The target is a bacterial ABM domain-containing protein: MPEYFRFVRITFDPSKYDAMMAHADSQVERIKGVPGVRAVRTVRVAENQTITIGRYDSKEAWEASAEQIASIWSGFAEFMTEEAYTRDGDMVWSYDRE

The starting nanobody, numbered sequentially along its chain: QVQLQESGGGLVQPGGSLRLSCAASGRLSNIITFSWFRQAPGKEREFVAVANSGSGSPFYADSVQGRFTVSRDDAKNTVYLQMNSLKPEDTAVYYCAILQLTENNYMKFYWGQGTQVTVSS

Backbone model:
Amino acid sequence: MPEYFRFVRITFDPSKYDAMMAHADSQVERIKGVPGVRAVRTVRVAENQTITIGRYDSKEAWEASAEQIASIWSGFAEFMTEEAYTRDGDMVWSYDRE
Amino acid sequence: QVQLQESGGGLVQPGGSLRLSCAASGRLSNIITFSWFRQAPGKEREFVAVANSGSGSPFYADSVQGRFTVSRDDAKNTVYLQMNSLKPEDTAVYYCAILQLTENNYMKFYWGQGTQVTVSS
């Protein structure tokens, strides 16, 4: 079963960036409680935008986790200025340096 | 095209209780979560609690853990916030929000207009 990736782009109020990152830190225990999630990384791609990349054991693992993940995202609503955009898919190619 | 209406706010003494309700109407398919936020005078809006759509456990901000309980009635598209052991610090406008997943890969939040809770002796 290929690993599965989910991408969430949020657009946020830049003046609230520090508060948003503090909130993200407070959610680590919730993230640890999501079975099948292997890594979560957030990249700031613009002054007002981040992309969060979630790596899952499989598509089925993501589907089983979707409600818990949505609950975590609900806590970010106060920082957002637009609806969040999402994409997801199978990992079809990879290279990792050891 | 989702509308949210909060109710149940009011004036209460410290140690008292209130129960807030929030009813959703309009296009309600694919609602994922119901949540509560609050905004005290001169402060930023802050997260209070979230109820999941499925069997997941609710989640609470540290400041209300053990005193507030969120629940939802999916048949009525309504979320509740039971607030016990209220403190003056809980004084705020309370907002209901829902998260809905759209067909075009957006997660969209809808907000209510808010209901005032005042805790004073």
């Amino acid at each position: 079963m290929p690993e599965y990736f989910r991408f969430v782009r949020i657009t946020f109020d830049p003046s609230k960036y520090d508060a948003m990152m503090a909130h993200a830190d407070s959610q680590v225990e919730r993230i640890k409680g999501v079975p099948g999630v292997r890594a979560v990384r957030t990249v700031r791609v613009a002054e007002n935008q981040t992309i969060t990349i979630g790596r899952y054991d499989s598509k089925e693992a993501w589907e089983a986790s979707a409600e818990q993940i949505a609950s975590i995202w609900s806590g970010f609503a106060e920082f957002m200025t637009e609806e969040a955009y999402t994409r997801d898919g199978d990992m079809v190619w990879s290279y990792d340096r050891e | 095209q989702v509308q949210l209406q909060e109710s149940g706010g009011g004036l209460v003494q410290p140690g008292g209780s209130l129960r807030l309700s929030c009813a959703a109407s309009g296009r309600l398919s694919n609602i994922i979560t119901f949540s509560w936020f609050r905004q005290a005078p001169g402060k930023e809006r802050e997260f209070v609690a979230v109820a999941n759509s499925g069997s997941g456990s609710p989640f609470y901000a540290d400041s209300v853990q053990g005193r507030f309980t969120v629940s939802r009635d999916d048949a009525k598209n309504t979320v509740y916030l039971q607030m016990n052991s209220l403190k003056p610090e809980d004084t705020a406008v309370y907002y209901c929000a829902i998260l809905q997943l759209t067909e075009n890969n957006y997660m969209k939040f809808y907000w209510g207009q808010g209901t005032q809770v005042t805790v004073s002796s």

All structures and outcomes here come from computation, and none is measured in an experiment.

Q: The first mutant changes binder S to F at position 53, in CDR2, where serine only grazes target E67. Is it predicted to bind more tightly than the starting design?

A: No, about as tightly. F53 finds no lasting partner, while binder S55 gains a backbone hydrogen bond to E67. The serine probably contributes little in this design. The start remains the current lead.

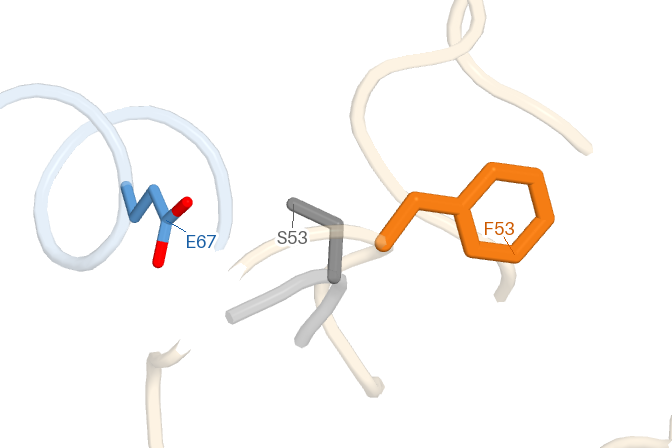
S to F at position 53 beside target E67, with the old side chain gray, the new one orange and target residues blue. Dashes in these pictures mark polar contacts in a single prediction; some don't hold up in repeat predictions, and the text doesn't count them.

Q: Binder F59, in CDR2, rests against target Q27 and R30, and binder L99, in CDR3, against target A70. Which direction does predicted binding move with F to W at position 59 and L to W at position 99?

A: Downward. W59 keeps the same partners, while W99 also reaches target W73, M80 and A84. Binder M107 loses its hold on W73 and A84, suggesting that the bulky ring displaces a useful neighbor. Both edits are dropped.

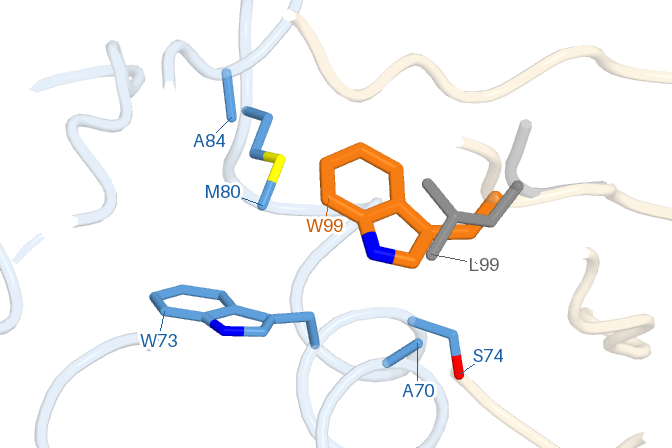
L to W at position 99, with target A70, W73, M80 and A84.

Q: Binder I32, in CDR1, leans on target A70, and binder F59 on target Q27 and R30. What do I to K at position 32 and F to L at position 59 do to predicted affinity?

A: They lower it. K32 merely brushes target E67, and L59 keeps R30 but loses Q27. Reduced packing at either site could be responsible, and the current lead stands.

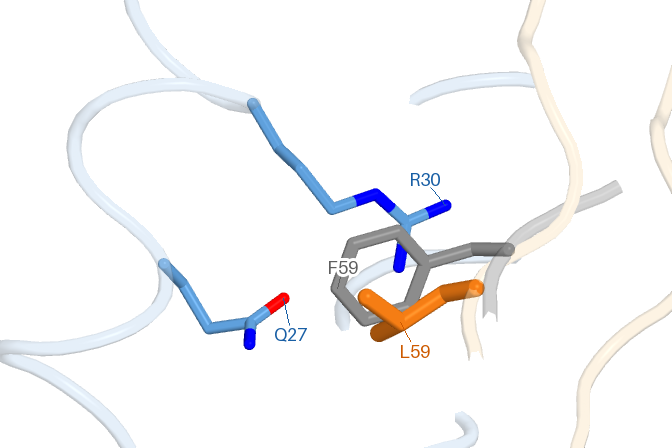
F to L at position 59, with target Q27 and R30.

Q: Binder N52, in CDR2, lightly touches target E67 and S71. Should I expect N to Y at position 52 to boost binding?

A: No, expect a steep decline. The mutant cannot be placed reliably on the target and is set aside. A likely reason is that so large a ring has no room against this helix.

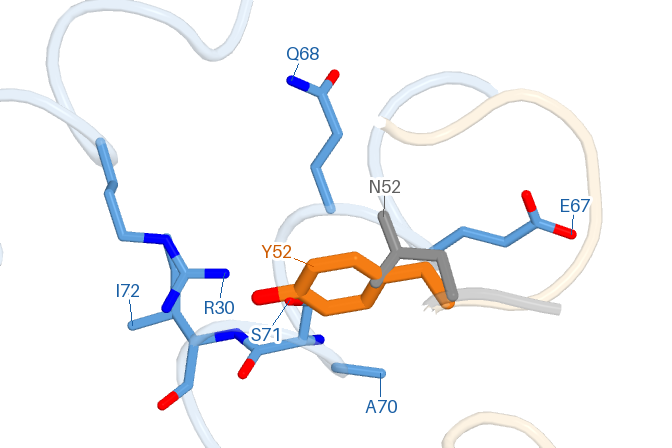
N to Y at position 52, overlaid on the earlier pose near target E67, Q68 and S71.

Q: Binder F59 contacts target Q27 and R30, while binder F109, in CDR3, nestles against target S74, A77 and M80. Would I regret ordering F to Y at position 59 with F to L at position 109?

A: Probably; predicted binding gets far worse, and no dependable complex emerges. Leucine may fill the largely nonpolar patch less well than a flat ring, though this mutant alone cannot separate the edits. The current lead is unchanged.

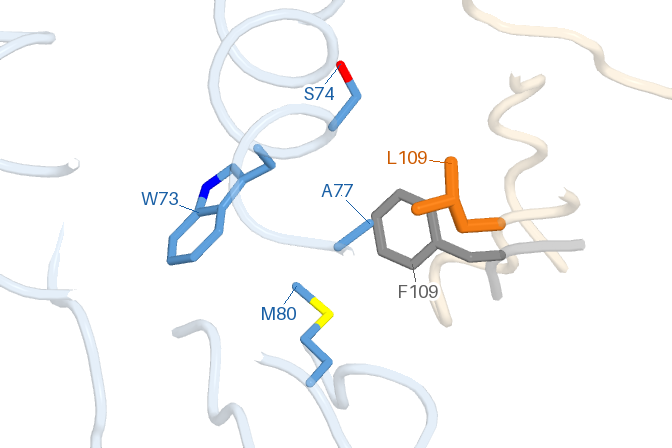
F to L at position 109, with target W73, S74, A77 and M80.

Q: In CDR2, the backbone of binder G54 hydrogen-bonds to target E67, and binder F59 lies on target Q27 and R30. With G to Y at position 54 and F to Q at position 59, is the mutant predicted to bind more tightly?

A: No, less tightly, so it is dropped. Y54 hydrogen-bonds to target R30 and S71, and Q59 to R30. However, the binder shifts, and its N105 loses backbone pairing with target T86. The new bonds seem not to repay that disturbance.

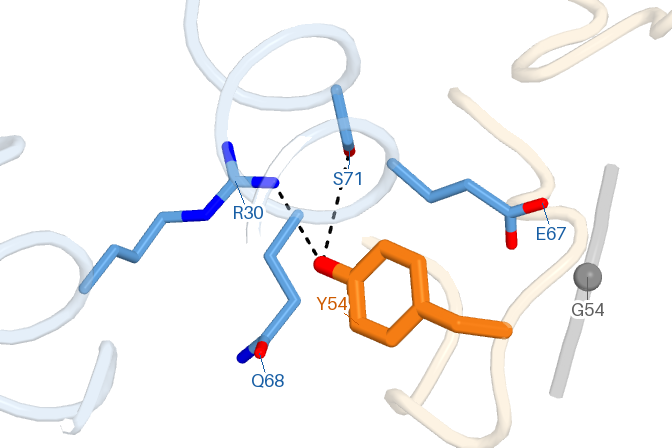
G to Y at position 54, with target R30, E67, Q68 and S71.

Q: Binder S35, in CDR1, skims target S74, as binder N52 does target E67 and S71. Which way does predicted binding move with S to H at position 35 and N to L at position 52?

A: Sharply downward, leaving no trustworthy pose. Histidine may crowd the helix, and leucine cannot hydrogen-bond to its polar side chains. Neither edit is kept.

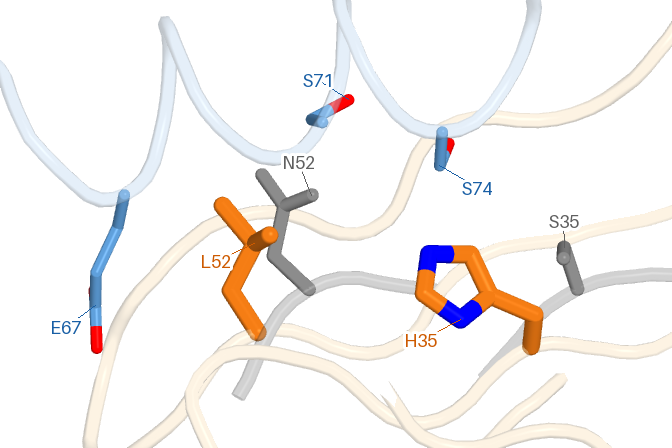
N to L at position 52 and S to H at position 35, with target E67, S71 and S74.

Q: Binder F59 sits against target Q27 and R30, while binder T102, in CDR3, has no regular partner. What do F to Y at position 59 and T to I at position 102 do to predicted affinity?

A: They raise it, and this mutant becomes the current lead. Y59 stays against R30 and hydrogen-bonds to Q27, while I102 makes no stable contact. Adding a hydroxyl while keeping the ring plausibly suits this polar site, although neither edit is isolated. In hindsight, the earlier loss with Y59 and L109 points toward the leucine.

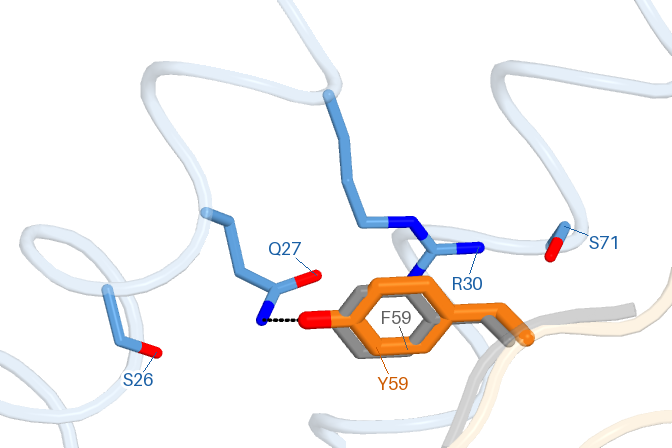
F to Y at position 59, with target S26, Q27, R30 and S71.

Q: In CDR3, binder Y106 lies over target E83 and Y85, and binder F109 over target S74, A77 and M80. Should I expect a boost from Y to R at position 106 and F to W at position 109?

A: No, expect binding to fall a long way. With no reliable pose, contacts cannot explain the result, but tryptophan may be too big for the space phenylalanine fills. The current lead stays.

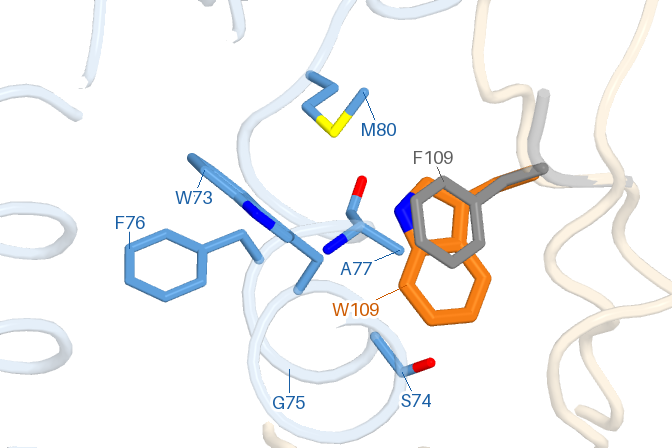
F to W at position 109, overlaid on the earlier pose near target W73, S74, A77 and M80.

Q: Binder S35 makes only glancing contact with target S74. Is S to T at position 35 something I'd regret ordering?

A: No, it improves predicted binding and joins the current lead. T35 presses against S74, and binder F47 picks up target H23, although binder I32 leaves target A70. Threonine's extra methyl group probably fills a small gap while preserving the hydroxyl.

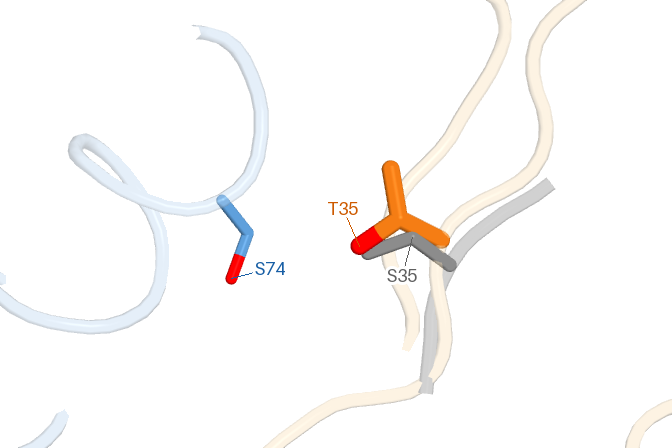
S to T at position 35, with target S74.

Q: Binder I31, in CDR1, has no persistent contact with the target. Is the mutant with I to R at position 31 predicted to bind more tightly than the current lead?

A: No, far less tightly, and it is discarded. R31 has no partner either, so direct contacts do not explain the drop. Among other rearrangements, the hydrogen bond to target S74 passes from binder T33 to T35, hinting that the loop settles differently.

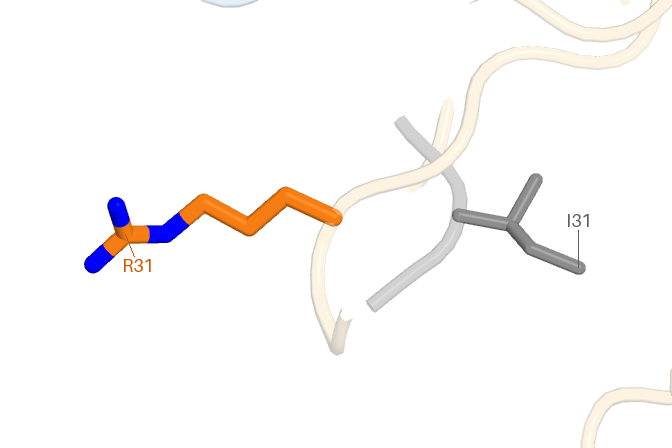
I to R at position 31, with the old binder overlaid on the new pose and no target residue near enough to draw.

Q: Binder L99 now just grazes target A70 and S74. Binder M107, also in CDR3, tucks against target W73, A84 and T86 and pairs backbones with A84. Where does predicted binding go with L to S at position 99 and M to F at position 107?

A: Steeply downward, with no credible placement on the target. A rigid ring may not fit where flexible methionine lies between helix and strand, and serine may remove nonpolar support nearby. Both edits are left behind.

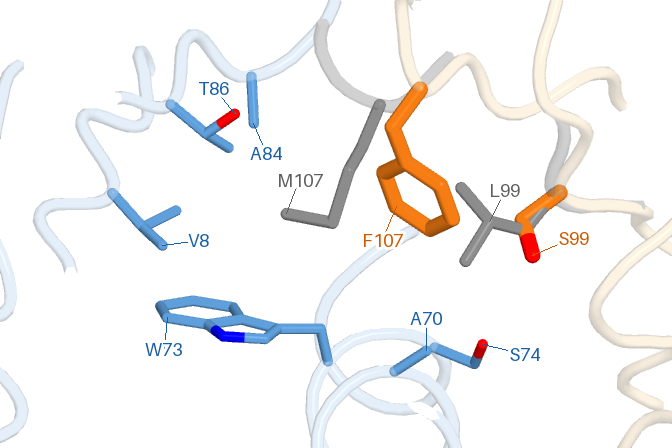
M to F at position 107 and L to S at position 99, overlaid on the earlier pose near target A70, W73, A84 and T86.

Q: Binder N52 now hydrogen-bonds to target S71, and binder Y106 covers target E83 and Y85. What do N to Y at position 52 and Y to I at position 106 do to predicted affinity?

A: They lower it greatly, and the pose becomes uncertain. Y52 has already done this on its own, so the mutant says little about I106. The current lead holds.

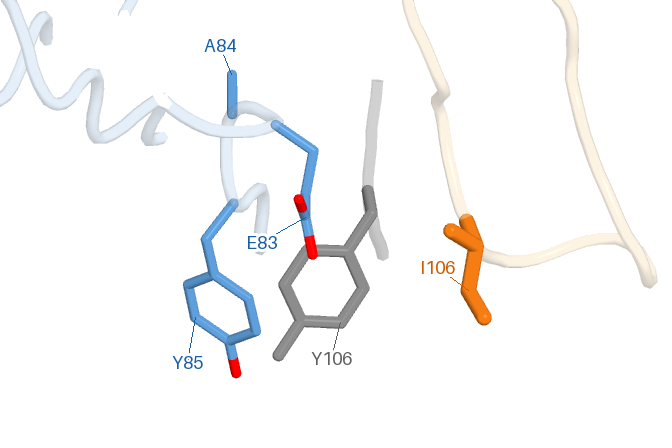
Y to I at position 106, overlaid on the earlier pose near target E83, A84 and Y85.

Q: In CDR3, binder N105 touches target Y85 and pairs backbones with target T86, while binder Y106 rests on target E83 and Y85. Should I expect N to G at position 105 and Y to N at position 106 to boost binding?

A: Yes, a boost is predicted, and both edits enter the current lead. G105 keeps a backbone hydrogen bond to T86, while N106 lies against target A84 and Y85 and bonds to the backbone of T86. Binder N104 also reaches target R87. Glycine's flexibility may let asparagine meet the strand's edge, but the credit belongs to the pair.

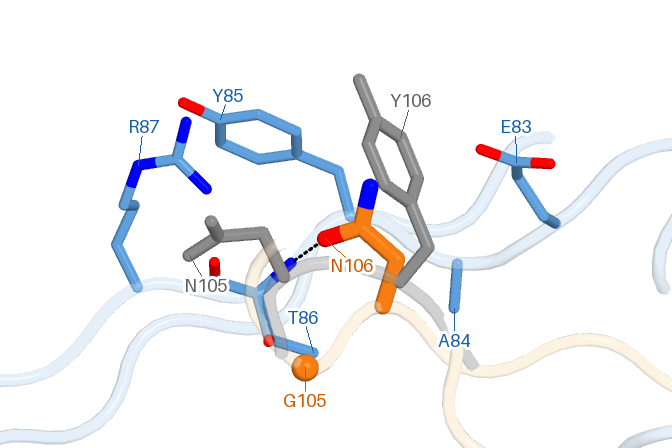
N to G at position 105 and Y to N at position 106, with target E83 through R87.

Q: Binder T33, in CDR1, both touches and hydrogen-bonds to target S74, and binder S53 now bonds to target E67. Would I regret ordering T to V at position 33 with S to G at position 53?

A: Probably; modelled binding gets much worse, so the current lead stays. V33 lies against target A70 and S71 instead, G53 scarcely reaches E67, and binder G105 loses its bond to target T86. Each edit removes a hydroxyl that bonds to the helix, which likely matters more than the new packing.

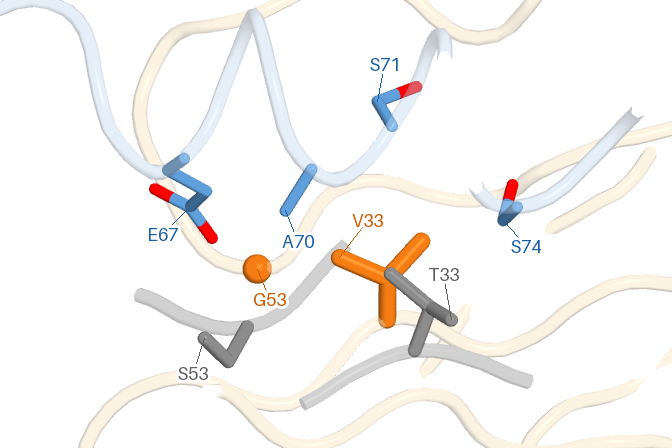
T to V at position 33 and S to G at position 53, with target E67, A70, S71 and S74.

Q: Binder T33 bonds to target S74, and binder F109 spans target S74, A77 and M80. With T to A at position 33 and F to V at position 109, is the mutant predicted to bind more tightly?

A: No, less tightly. A33 hardly meets S74, and V109 retains only A77. Both side chains appear too short to do their predecessors' work, and neither is carried forward.

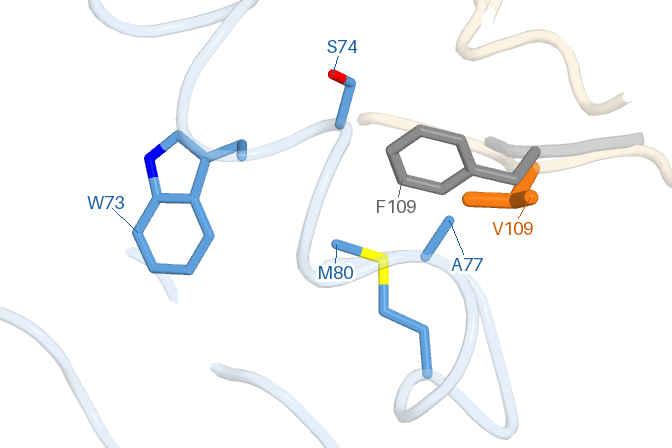
F to V at position 109, with target W73, S74, A77 and M80.

Q: Binder T33 hydrogen-bonds to target S74, while binder Y59 now simply rests on target R30. Which direction does predicted binding move with T to A at position 33 and Y to F at position 59?

A: Far downward, and the mutant is dropped. A33 loses the bond to S74, F59 still meets R30, and binder N104 and N106 give up packing on the target strand. Losing threonine's hydroxyl is a plausible cause. Tyrosine's may matter too, though the contacts here do not show why.

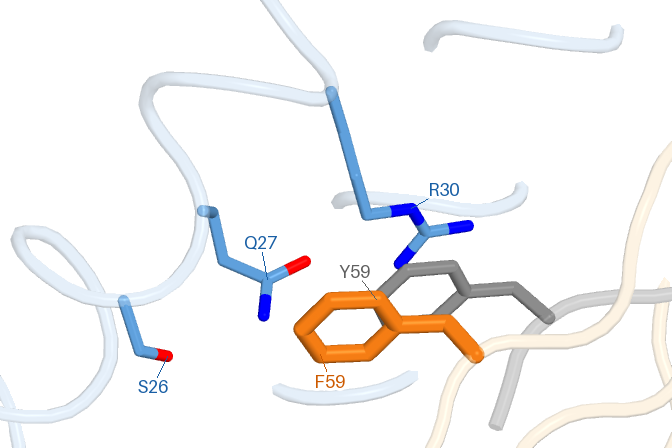
Y to F at position 59, with target S26, Q27 and R30.

The best design overall is predicted to bind far better than the start. It carries S to T at position 35, F to Y at position 59, T to I at position 102, N to G at position 105 and Y to N at position 106.

Its sequence is: QVQLQESGGGLVQPGGSLRLSCAASGRLSNIITFTWFRQAPGKEREFVAVANSGSGSPYYADSVQGRFTVSRDDAKNTVYLQMNSLKPEDTAVYYCAILQLIENGNMKFYWGQGTQVTVSS

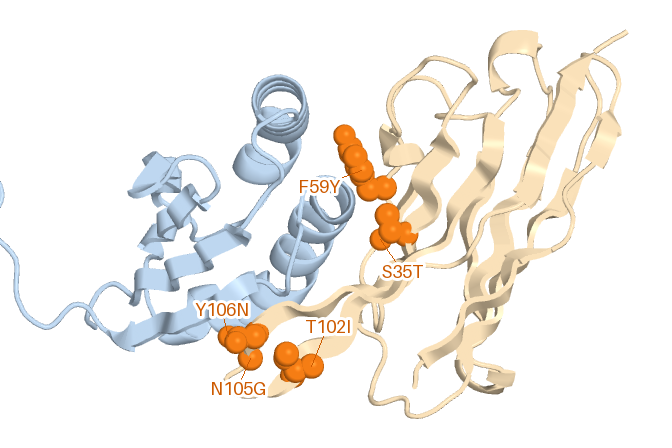
The whole final complex, with the target pale blue, the binder pale orange and side chains that differ from the start as orange spheres.

Along the target helix bearing E67, S71 and S74, the predictions favor small polar binder residues: T33, N52 and S53 for hydrogen bonds, and T35 for a close fit. Against target R30, they favor tyrosine at binder position 59.

In CDR3, they favor a flexible nonpolar M107 among target V8, W73, A84 and T86, and a ring the size of F109 against target A77 and M80. Binder G105 and N106 together suit the strand around target T86, while binder I102 and K108 end up against target E83. The binder's framework aromatics F37, F47 and W111, never edited, complete the interface around target H23, G75, A77 and E78.

The predictions disfavor tyrosine at binder position 52 and arginine at 31. Judging from paired edits, they also discourage removing the hydroxyl at 33, resizing 109, or putting rings at 35, 99 or 107. Extra contacts are not favored when they come at the cost of CDR3's hold on the target strand.